The target is short form salivary protein D7R3 from Anopheles gambiae.

Target sequence: RQEETVEECERNIPASLKGRVCELRQYTPVQGKDMDSHMQCVLEVLGFVEDNGELVFQELLGVLKMVDPDGDHASSMKKCNAEAEKVDTSSKANTFYTCFLGTSSAQAFKYAVDYVELLRAGKLDMGTTFNAGQVSALMKQIDDGLCN

Starting binder sequence: SIAREARIRELQGEWAALLRRFGQVAREAAVAPPGEKPRFRRLFGEILAGAQQRLRDVHEAIAATPEPITDDAYILIANLGTFIRNSRKGVLS

Backbone model:
Amino acid sequence: RQEETVEECERNIPASLKGRVCELRQYTPVQGKDMDSHMQCVLEVLGFVEDNGELVFQELLGVLKMVDPDGDHASSMKKCNAEAEKVDTSSKANTFYTCFLGTSSAQAFKYAVDYVELLRAGKLDMGTTFNAGQVSALMKQIDDGLCN
Amino acid sequence: SIAREARIRELQGEWAALLRRFGQVAREAAVAPPGEKPRFRRLFGEILAGAQQRLRDVHEAIAATPEPITDDAYILIANLGTFIRNSRKGVLS
């Protein structure tokens, strides 16, 4: 894959979604082939899915344990991975994403995506311990710049 | 097992040391003359190879016993994986 950051995925976002990046950054689930392609790019650059849409279970669970060590994230992941296994390869990432945002792990997942996005973008130094206030403040600055 | 837990703690320490080494080399590279680029490329390559080996070591440790993977092991896998992905661009640029 050419893209290495979420911002690069957004720069190449399918035309039907170009006006919706700010909405998508609020973790609004969207259905359709264009969203399937975009979410494959996003989750792949974060290291949470392979290039075939298969979940990288150990890495996502590791990040979820960093951001919320007390949650039962493995159960939510197994449920949503089972849903993703029922669909075509091109739809697996968005199916998992949409499903997981509907579980009790949803807030931890948003933190995990935000945290790794900031690391990938170089806006957090490697080795920075997750801090919800810091991550939220940095993401707000980025989103305000994009959406205002 | 006690042996696997001890190995994971050892690997956590090696990750911390690798991360400190990365920070030191990155700071040196930031102020280095352009003519030193090949030297820093080699140093970053060594650090990347070390991270890749540590990730293999974690996988070997968890495969050695049938017990469930601990939170500490998952966290170490995620840290190493994220570092490896981020460092490849820095080493090649």
């Amino acid at each position: 894959r050419q893209e290495e950051t979420v911002e690069e995925c957004e720069r190449n976002i399918p035309a039907s979604l170009k006006g919706r990046v700010c909405e998508l950054r609020q973790y609004t689930p969207v259905q359709g082939k264009d969203m399937d392609s975009h979410m494959q790019c996003v989750l792949e650059v974060l290291g949470f899915v392979e290039d075939n849409g298969e979940l990288v279970f150990q890495e996502l669970l590791g990040v979820l344990k960093m951001v919320d060590p007390d949650g039962d994230h493995a159960s939510s992941m197994k449920k949503c991975n089972a849903e993703a296994e029922k669909v075509d390869t091109s739809s697996k990432a968005n199916t998992f994403y949409t499903c997981f945002l509907g579980t009790s792990s949803a807030q931890a997942f948003k933190y995990a995506v935000d945290y790794v996005e900031l690391l990938r973008a170089g806006k957090l130094d490697m080795g920075t311990t997750f801090n919800a206030g810091q991550v939220s403040a940095l993401m707000k600055q980025i989103d305000d710049g994009l959406c205002n | 097992s006690i042996a696997r837990e001890a190995r994971i703690r050892e690997l956590q320490g090696e990750w911390a040391a690798l991360l400190r080494r990365f920070g030191q080399v990155a700071r040196e590279a930031a102020v280095a003359p352009p003519g030193e680029k090949p030297r820093f490329r080699r140093l970053f390559g060594e650090i990347l190879a070390g991270a890749q080996q540590r990730l293999r070591d974690v996988h070997e440790a968890i495969a050695a016993t049938p017990e469930p993977i601990t939170d500490d092991a998952y966290i170490l896998i995620a840290n190493l994986g994220t570092f490896i992905r981020n460092s490849r661009k820095g080493v090649l640029s």

All structures and changes in binding described here are computed predictions, and none has been checked by experiment.

## Candidate 1

What happens when the starting binder, the first template, takes leucine 92 to arginine in helix 3?

Prediction: Predicted affinity falls sharply, and the template stays. Leu92 has no steady contact with the target, yet the arginine variant cannot be placed reliably. The contacts do not explain why.

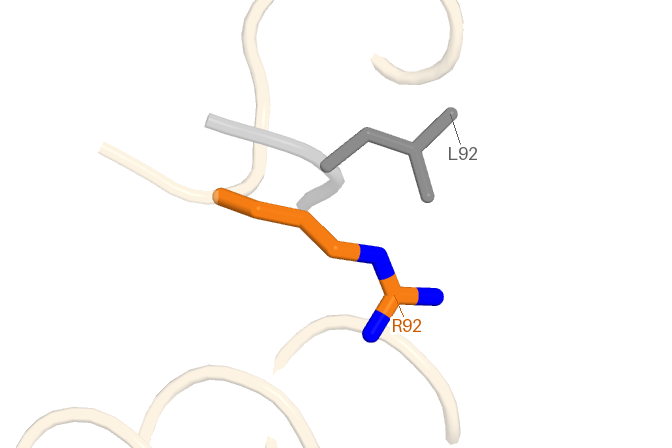
Leucine 92 to arginine, with the old binder overlaid on the new pose, the old side chain gray, the new one orange and no target residue (blue elsewhere) near enough to draw. The close-ups each come from a single predicted structure, whose polar contacts are dashed; the text counts only contacts that most of the models share.

## Candidate 2

How does glycine 23 to asparagine in helix 1 fare?

Prediction: Predicted binding is stronger, and this becomes the template. Asn23 brushes target Met126, where glycine had no steady contact. Binder Lys89 trades its salt bridge with target Glu4 for a hydrogen bond to the backbone of target Arg120, so the benefit may be partly indirect.

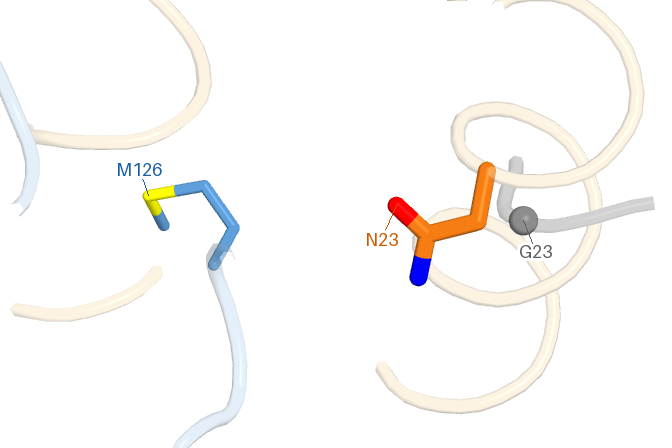
Glycine 23 to asparagine beside target Met126.

## Candidate 3

What comes of arginine 9 to alanine in helix 1, with asparagine 79 to glutamine and lysine 89 to glutamine in helix 3?

Prediction: Predicted affinity is about the same, so the template stands. Position 9 stays off the interface, and position 79 still rests against target Met66. Gln89 hydrogen-bonds to target Glu4 in place of lysine's bond to the target Arg120 backbone, perhaps an even exchange.

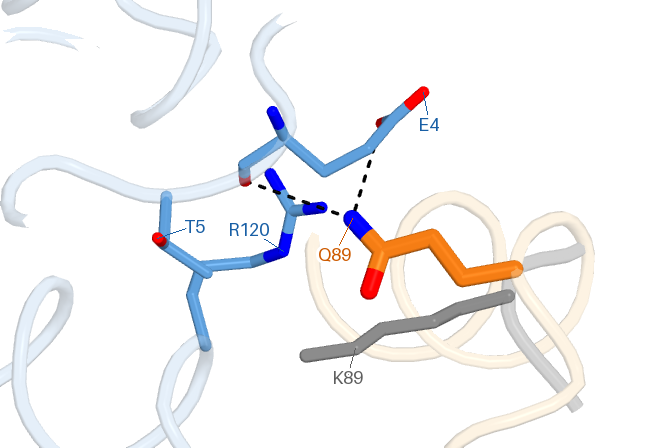
Lysine 89 to glutamine with target Glu4, Thr5 and Arg120.

## Candidate 4

What does isoleucine 77 to lysine in helix 3 do?

Prediction: It comes out far behind in the prediction and is dropped. Ile77 lies against target Gln58, whereas the lysine variant has no dependable bound arrangement. A flexible, charged side chain may be a poor substitute for that nonpolar packing.

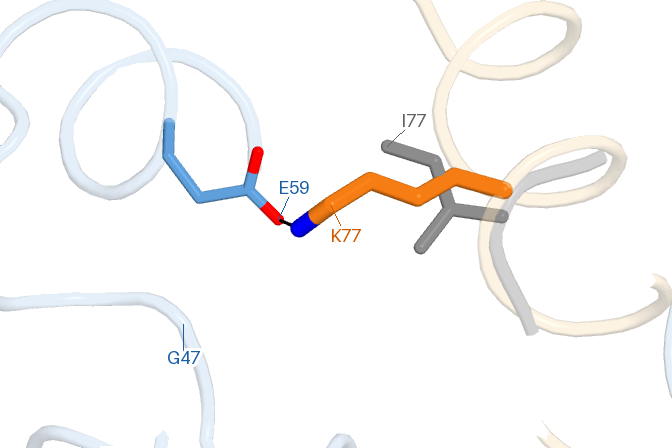
Isoleucine 77 to lysine, with the old binder overlaid on the new pose, near target Gly47 and Glu59.

## Candidate 5

What if helix 3 takes aspartate 71 to glutamine, isoleucine 75 to tryptophan and leucine 92 to alanine?

Prediction: Predicted binding is much weaker, and the template stays. In the template, Asp71 forms a salt bridge with target Lys65, Ile75 sits against target Lys65 and Met66, and Leu92 grazes target Glu4. The variant's placement is uncertain. Lost charge or added bulk could be responsible, but no mutation can be singled out.

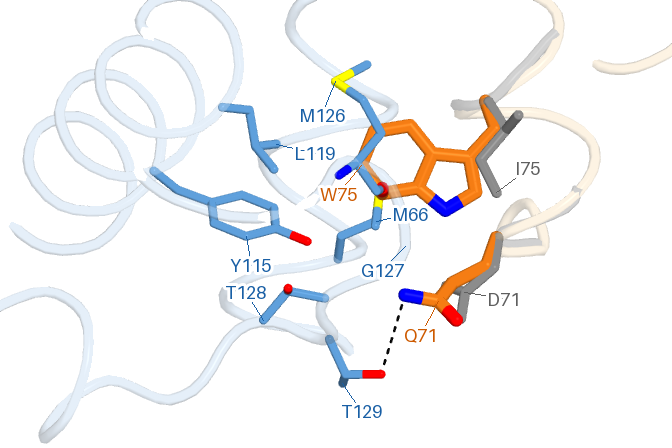
Isoleucine 75 to tryptophan and aspartate 71 to glutamine, with the old binder overlaid on the new pose, near target residues including Met66, Leu119 and Met126.

## Candidate 6

Does isoleucine 69 to threonine, in the loop before helix 3, matter?

Prediction: Predicted affinity hardly moves, and the template is kept. The smaller, polar threonine gives up a faint contact with target Gln58, which appears to contribute little.

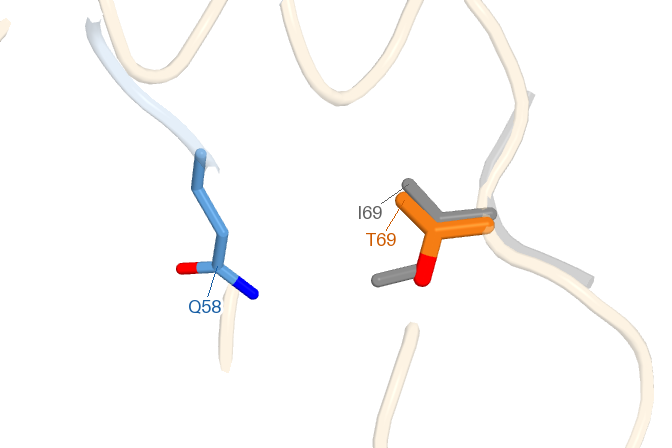
Isoleucine 69 to threonine near target Gln58.

## Candidate 7

What follows from phenylalanine 83 to leucine in helix 3?

Prediction: Predicted affinity is far lower, so Phe83 stays. Its ring presses against target Met126, and with leucine no trustworthy complex emerges. Aromatic rings pair well with methionine, and leucine may be too small or differently shaped to fill that role.

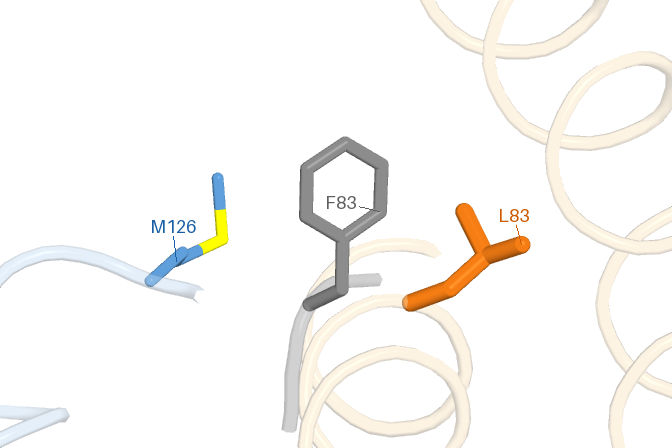
Phenylalanine 83 to leucine beside target Met126.

## Candidate 8

How does the template respond to glycine 81 to tyrosine in helix 3?

Prediction: Predicted binding is far weaker, and the mutation is dropped. Tyrosine leans on target Glu59, which glycine only skimmed. Binder Ala78 loses that glutamate, and binder Thr82 leaves target Leu119 and Met126 to hydrogen-bond with it. In this template, the ring seems to disturb its neighbours' packing.

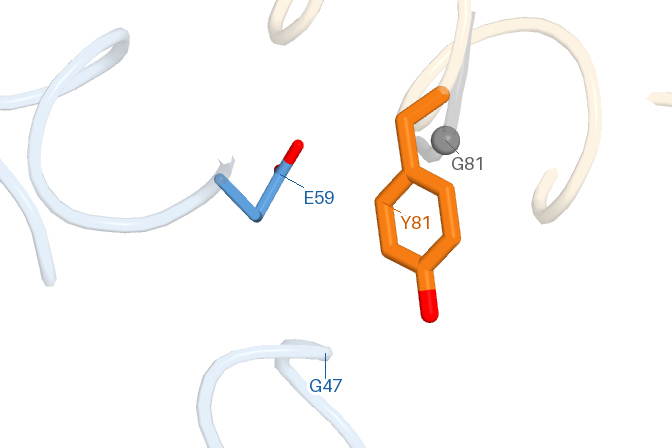
Glycine 81 to tyrosine with target Gly47 and Glu59.

## Candidate 9

What is the effect of aspartate 71 to tyrosine in helix 3?

Prediction: Predicted affinity falls steeply, leaving the template in place. Tyrosine cannot reproduce aspartate's salt bridge with target Lys65, and the binder's position becomes unreliable. Candidate 5 also removes this charge, consistent with the pairing being important.

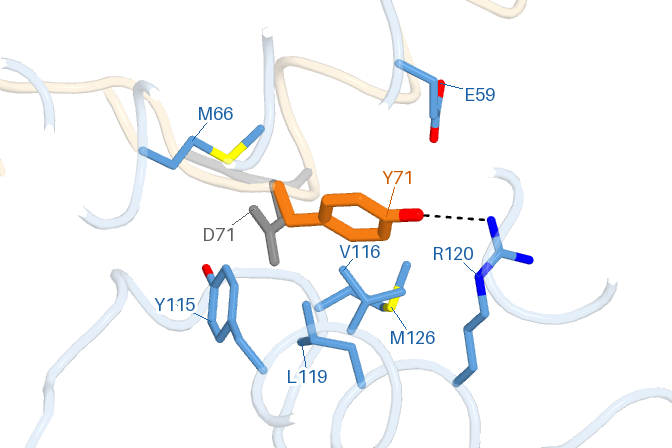
Aspartate 71 to tyrosine, with the old binder overlaid on the new pose, near target residues including Met66, Tyr115 and Leu119.

## Candidate 10

What about arginine 85 to tyrosine in helix 3?

Prediction: This candidate comes out far behind in the prediction, so Arg85 stays. Tyrosine touches target Val45 and Arg120 but lacks arginine's salt bridge with target Glu59 and its contact with target Gly47. Binder Thr82 also leaves target Leu119 and Met126, suggesting that the charge pair helps seat the helix.

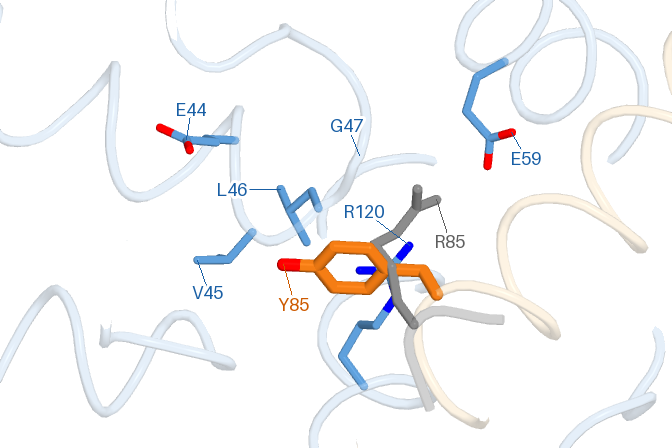
Arginine 85 to tyrosine among target residues including Val45, Gly47, Glu59 and Arg120.

## Candidate 11

What results from histidine 59 to arginine in helix 2, with threonine 82 to isoleucine and lysine 89 to glutamine in helix 3?

Prediction: Predicted binding is essentially unchanged, as is the template. Binder position 59 loses a marginal contact with target Gln58. Ile82 keeps target Leu119 and exchanges target Arg120 and Met126 for Val116, a plausible partner for a nonpolar side chain. Gln89 leaves target Glu4 and hydrogen-bonds to target Arg120.

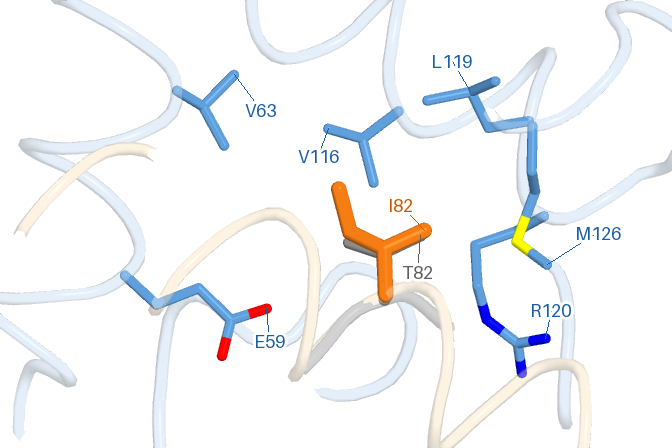
Threonine 82 to isoleucine among target residues including Val116, Leu119, Arg120 and Met126.

## Candidate 12

How do tryptophan 15 to tyrosine in helix 1, glycine 50 to alanine in helix 2 and tyrosine 74 to leucine in helix 3 fare together?

Prediction: Predicted affinity rises, and all three enter the template. Tyr15 touches target Met126 more lightly than tryptophan did, while binder Phe22 and Asn86 settle against that methionine. Leu74 keeps the contacts with target Gln58 and Leu61, and binder Ala78 reaches target Val63. Ala50 has no steady target contact but may stabilize its helix. The credit cannot be assigned to any one mutation.

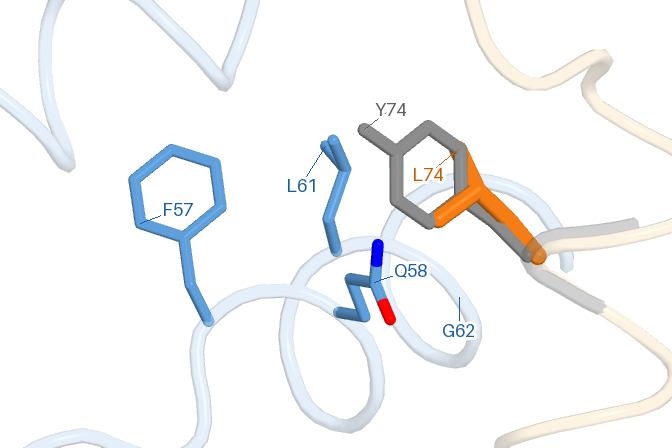
Tyrosine 74 to leucine with target Phe57, Gln58, Leu61 and Gly62.

## Candidate 13

What if helix 3 takes asparagine 79 to valine, glycine 81 to glutamine and lysine 89 to histidine?

Prediction: Predicted affinity is lower, and none is kept. Val79 still meets target Met66, Gln81 presses closer to target Glu59, and His89 keeps target Glu4 but loses the hydrogen bond to the target Arg120 backbone. The salt bridge between binder Asp71 and target Lys65 also disappears, which may contribute, though the mutation responsible is unclear.

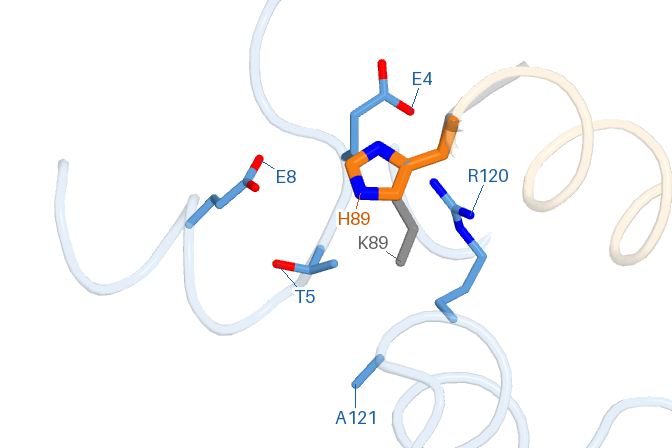
Lysine 89 to histidine near target residues including Glu4, Glu8 and Arg120.

## Candidate 14

What does leucine 19 to alanine in helix 1 do?

Prediction: It comes out slightly ahead in the prediction and becomes the template. Alanine keeps target Met126 but no longer reaches target Gly127. Binder Asn23 now nestles against target Asp125 and Met126, so the smaller side chain may let this target loop fit more closely.

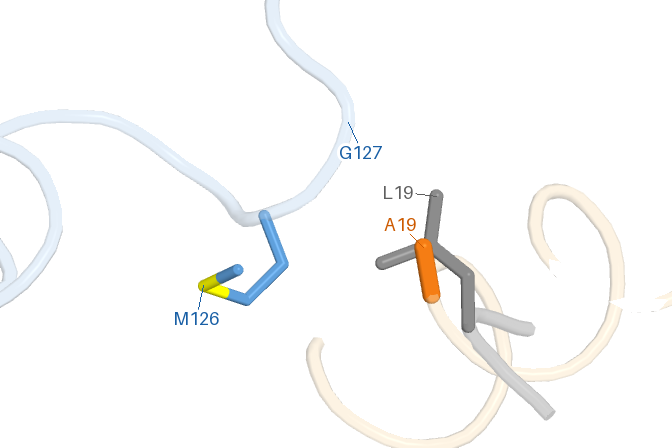
Leucine 19 to alanine beside target Met126 and Gly127.

## Candidate 15

What comes of phenylalanine 22 to tyrosine in helix 1, with asparagine 79 to glutamine and lysine 89 to glutamine in helix 3?

Prediction: Predicted affinity holds roughly level, and the template remains. Tyr22, Gln79 and Gln89 preserve the contacts with target Met126, Met66 and Glu4, respectively, and position 89 still hydrogen-bonds to target Arg120. Keeping the same partners may explain the lack of change.

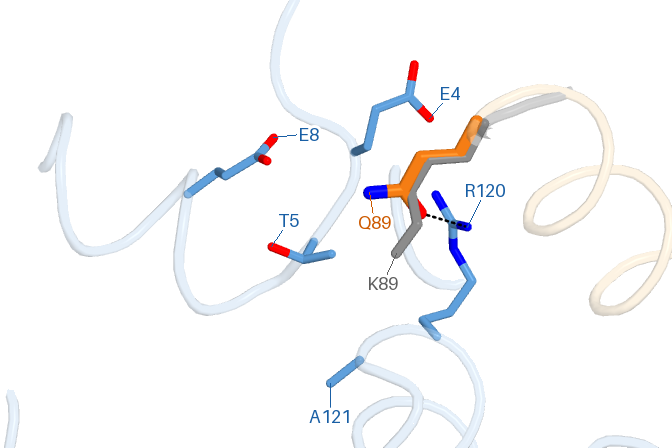
Lysine 89 to glutamine near target residues including Glu4, Thr5 and Arg120.

## Candidate 16

What happens with asparagine 23 to tyrosine in helix 1, plus isoleucine 77 to tyrosine and threonine 82 to phenylalanine in helix 3?

Prediction: Predicted binding is much weaker, and all three are dropped. Tyr23 retains asparagine's contacts, and Tyr77 lies more fully against target Gln58 and Glu59. Phe82 keeps target Leu119 but swaps target Arg120 and Met126 for Glu59, Val63 and Val116. Binder Ala19, Ala78 and Arg85 lose contacts, so together the rings may crowd the interface.

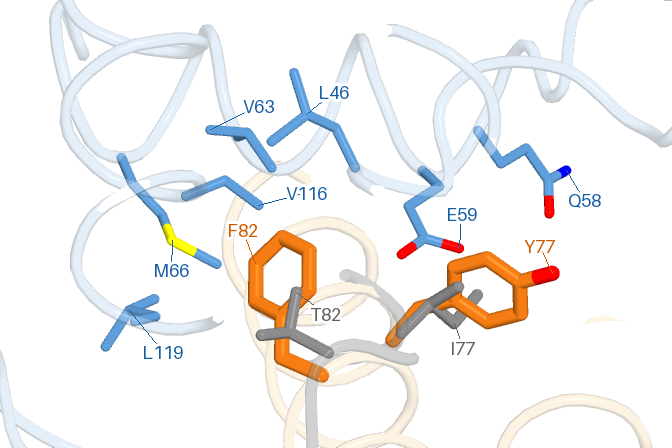
Threonine 82 to phenylalanine and isoleucine 77 to tyrosine among target residues including Gln58, Glu59, Val63, Val116 and Leu119.

## Candidate 17

What about glutamate 67 to aspartate and threonine 70 to serine in the loop before helix 3, with asparagine 79 to glutamine in that helix?

Prediction: Predicted binding is much the same, so the template stands. Neither loop position has a steady target contact before or after, and the longer amide at 79 still rests on target Met66.

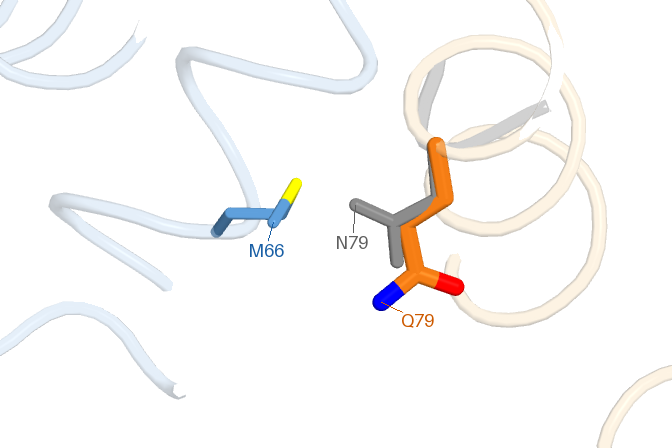
Asparagine 79 to glutamine beside target Met66.

## Candidate 18

How does glycine 81 to tyrosine in helix 3 fare on the current template?

Prediction: Predicted affinity is about unchanged, and glycine stays. As in candidate 8, tyrosine meets target Glu59 and binder Ala78 loses it, but here binder Thr82 keeps target Leu119 and Met126. The mutations adopted since then may help accommodate the ring.

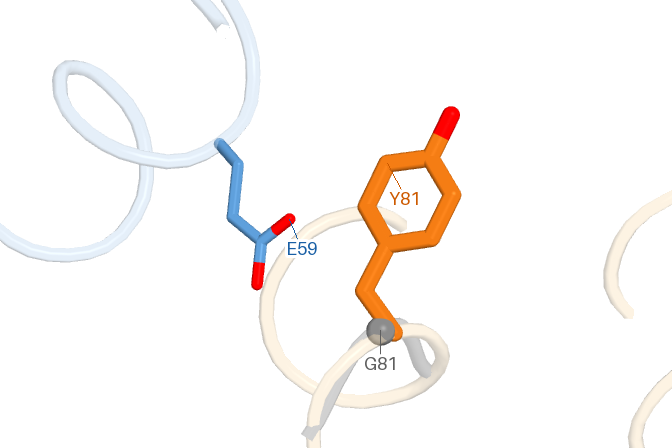
Glycine 81 to tyrosine beside target Glu59.

## Candidate 19

What is the effect of lysine 89 to asparagine in helix 3?

Prediction: It comes out about even in the prediction and is not adopted. Asn89 stays against target Glu4 and loses the hydrogen bond to the target Arg120 backbone. Removing a positive charge near that arginine may offset the loss.

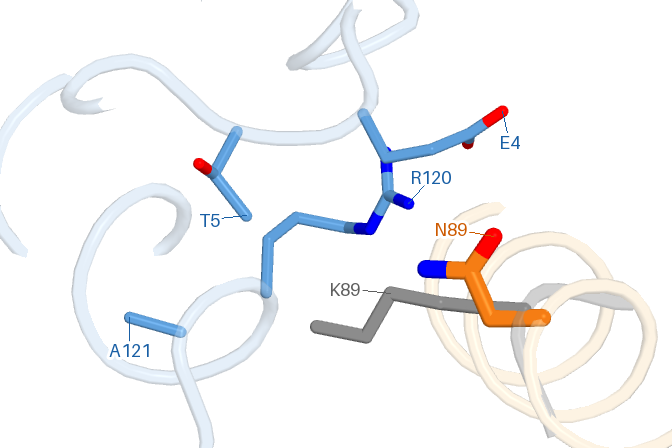
Lysine 89 to asparagine with target Glu4, Thr5, Arg120 and Ala121.

## Overall comparison

Which design ranks highest?

Candidate 14 does, with far higher predicted affinity than the start and a confidently modelled interface. It carries tryptophan 15 to tyrosine, leucine 19 to alanine, glycine 23 to asparagine, glycine 50 to alanine and tyrosine 74 to leucine.

Its sequence: SIAREARIRELQGEYAALARRFNQVAREAAVAPPGEKPRFRRLFGEILAAAQQRLRDVHEAIAATPEPITDDALILIANLGTFIRNSRKGVLS

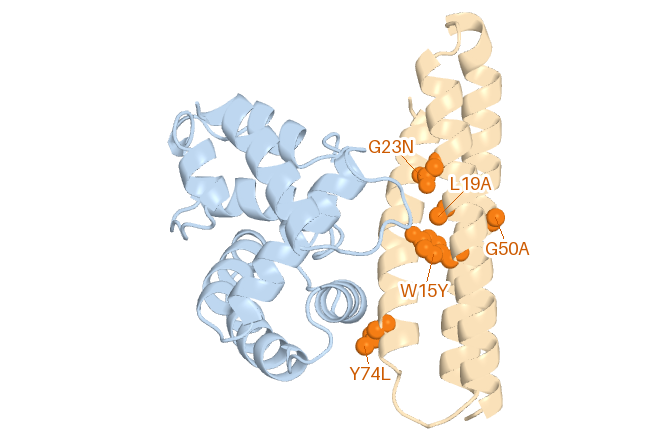
The whole final complex, with the target pale blue, the binder pale orange and side chains that differ from the start as orange spheres.

What does this target want from a binder?

The predictions favor an interface carried by helix 3, with an acid at binder position 71 for target Lys65 and arginine at 85 for target Glu59. Between them, nonpolar binder residues Leu74, Ile75 and Ala78 cover the target helix from Gln58 to Met66. Binder Thr82 and Asn86 engage target Leu119 and Arg120, the asparagine through hydrogen bonds. Around target Met126, the favored binder has aromatic rings at 22 and 83, a small residue at 19 and asparagine at 23.

Glutamine at binder position 79, either amide at 89 and modest loop mutations are tolerated. The predictions disfavor losing the charge at 71 or 85, leucine at 83, lysine at 77, arginine at 92, and aromatic rings added together at 23, 77 and 82. Tyrosine at 81 is neutral at best, and its predicted cost depends on the rest of the binder.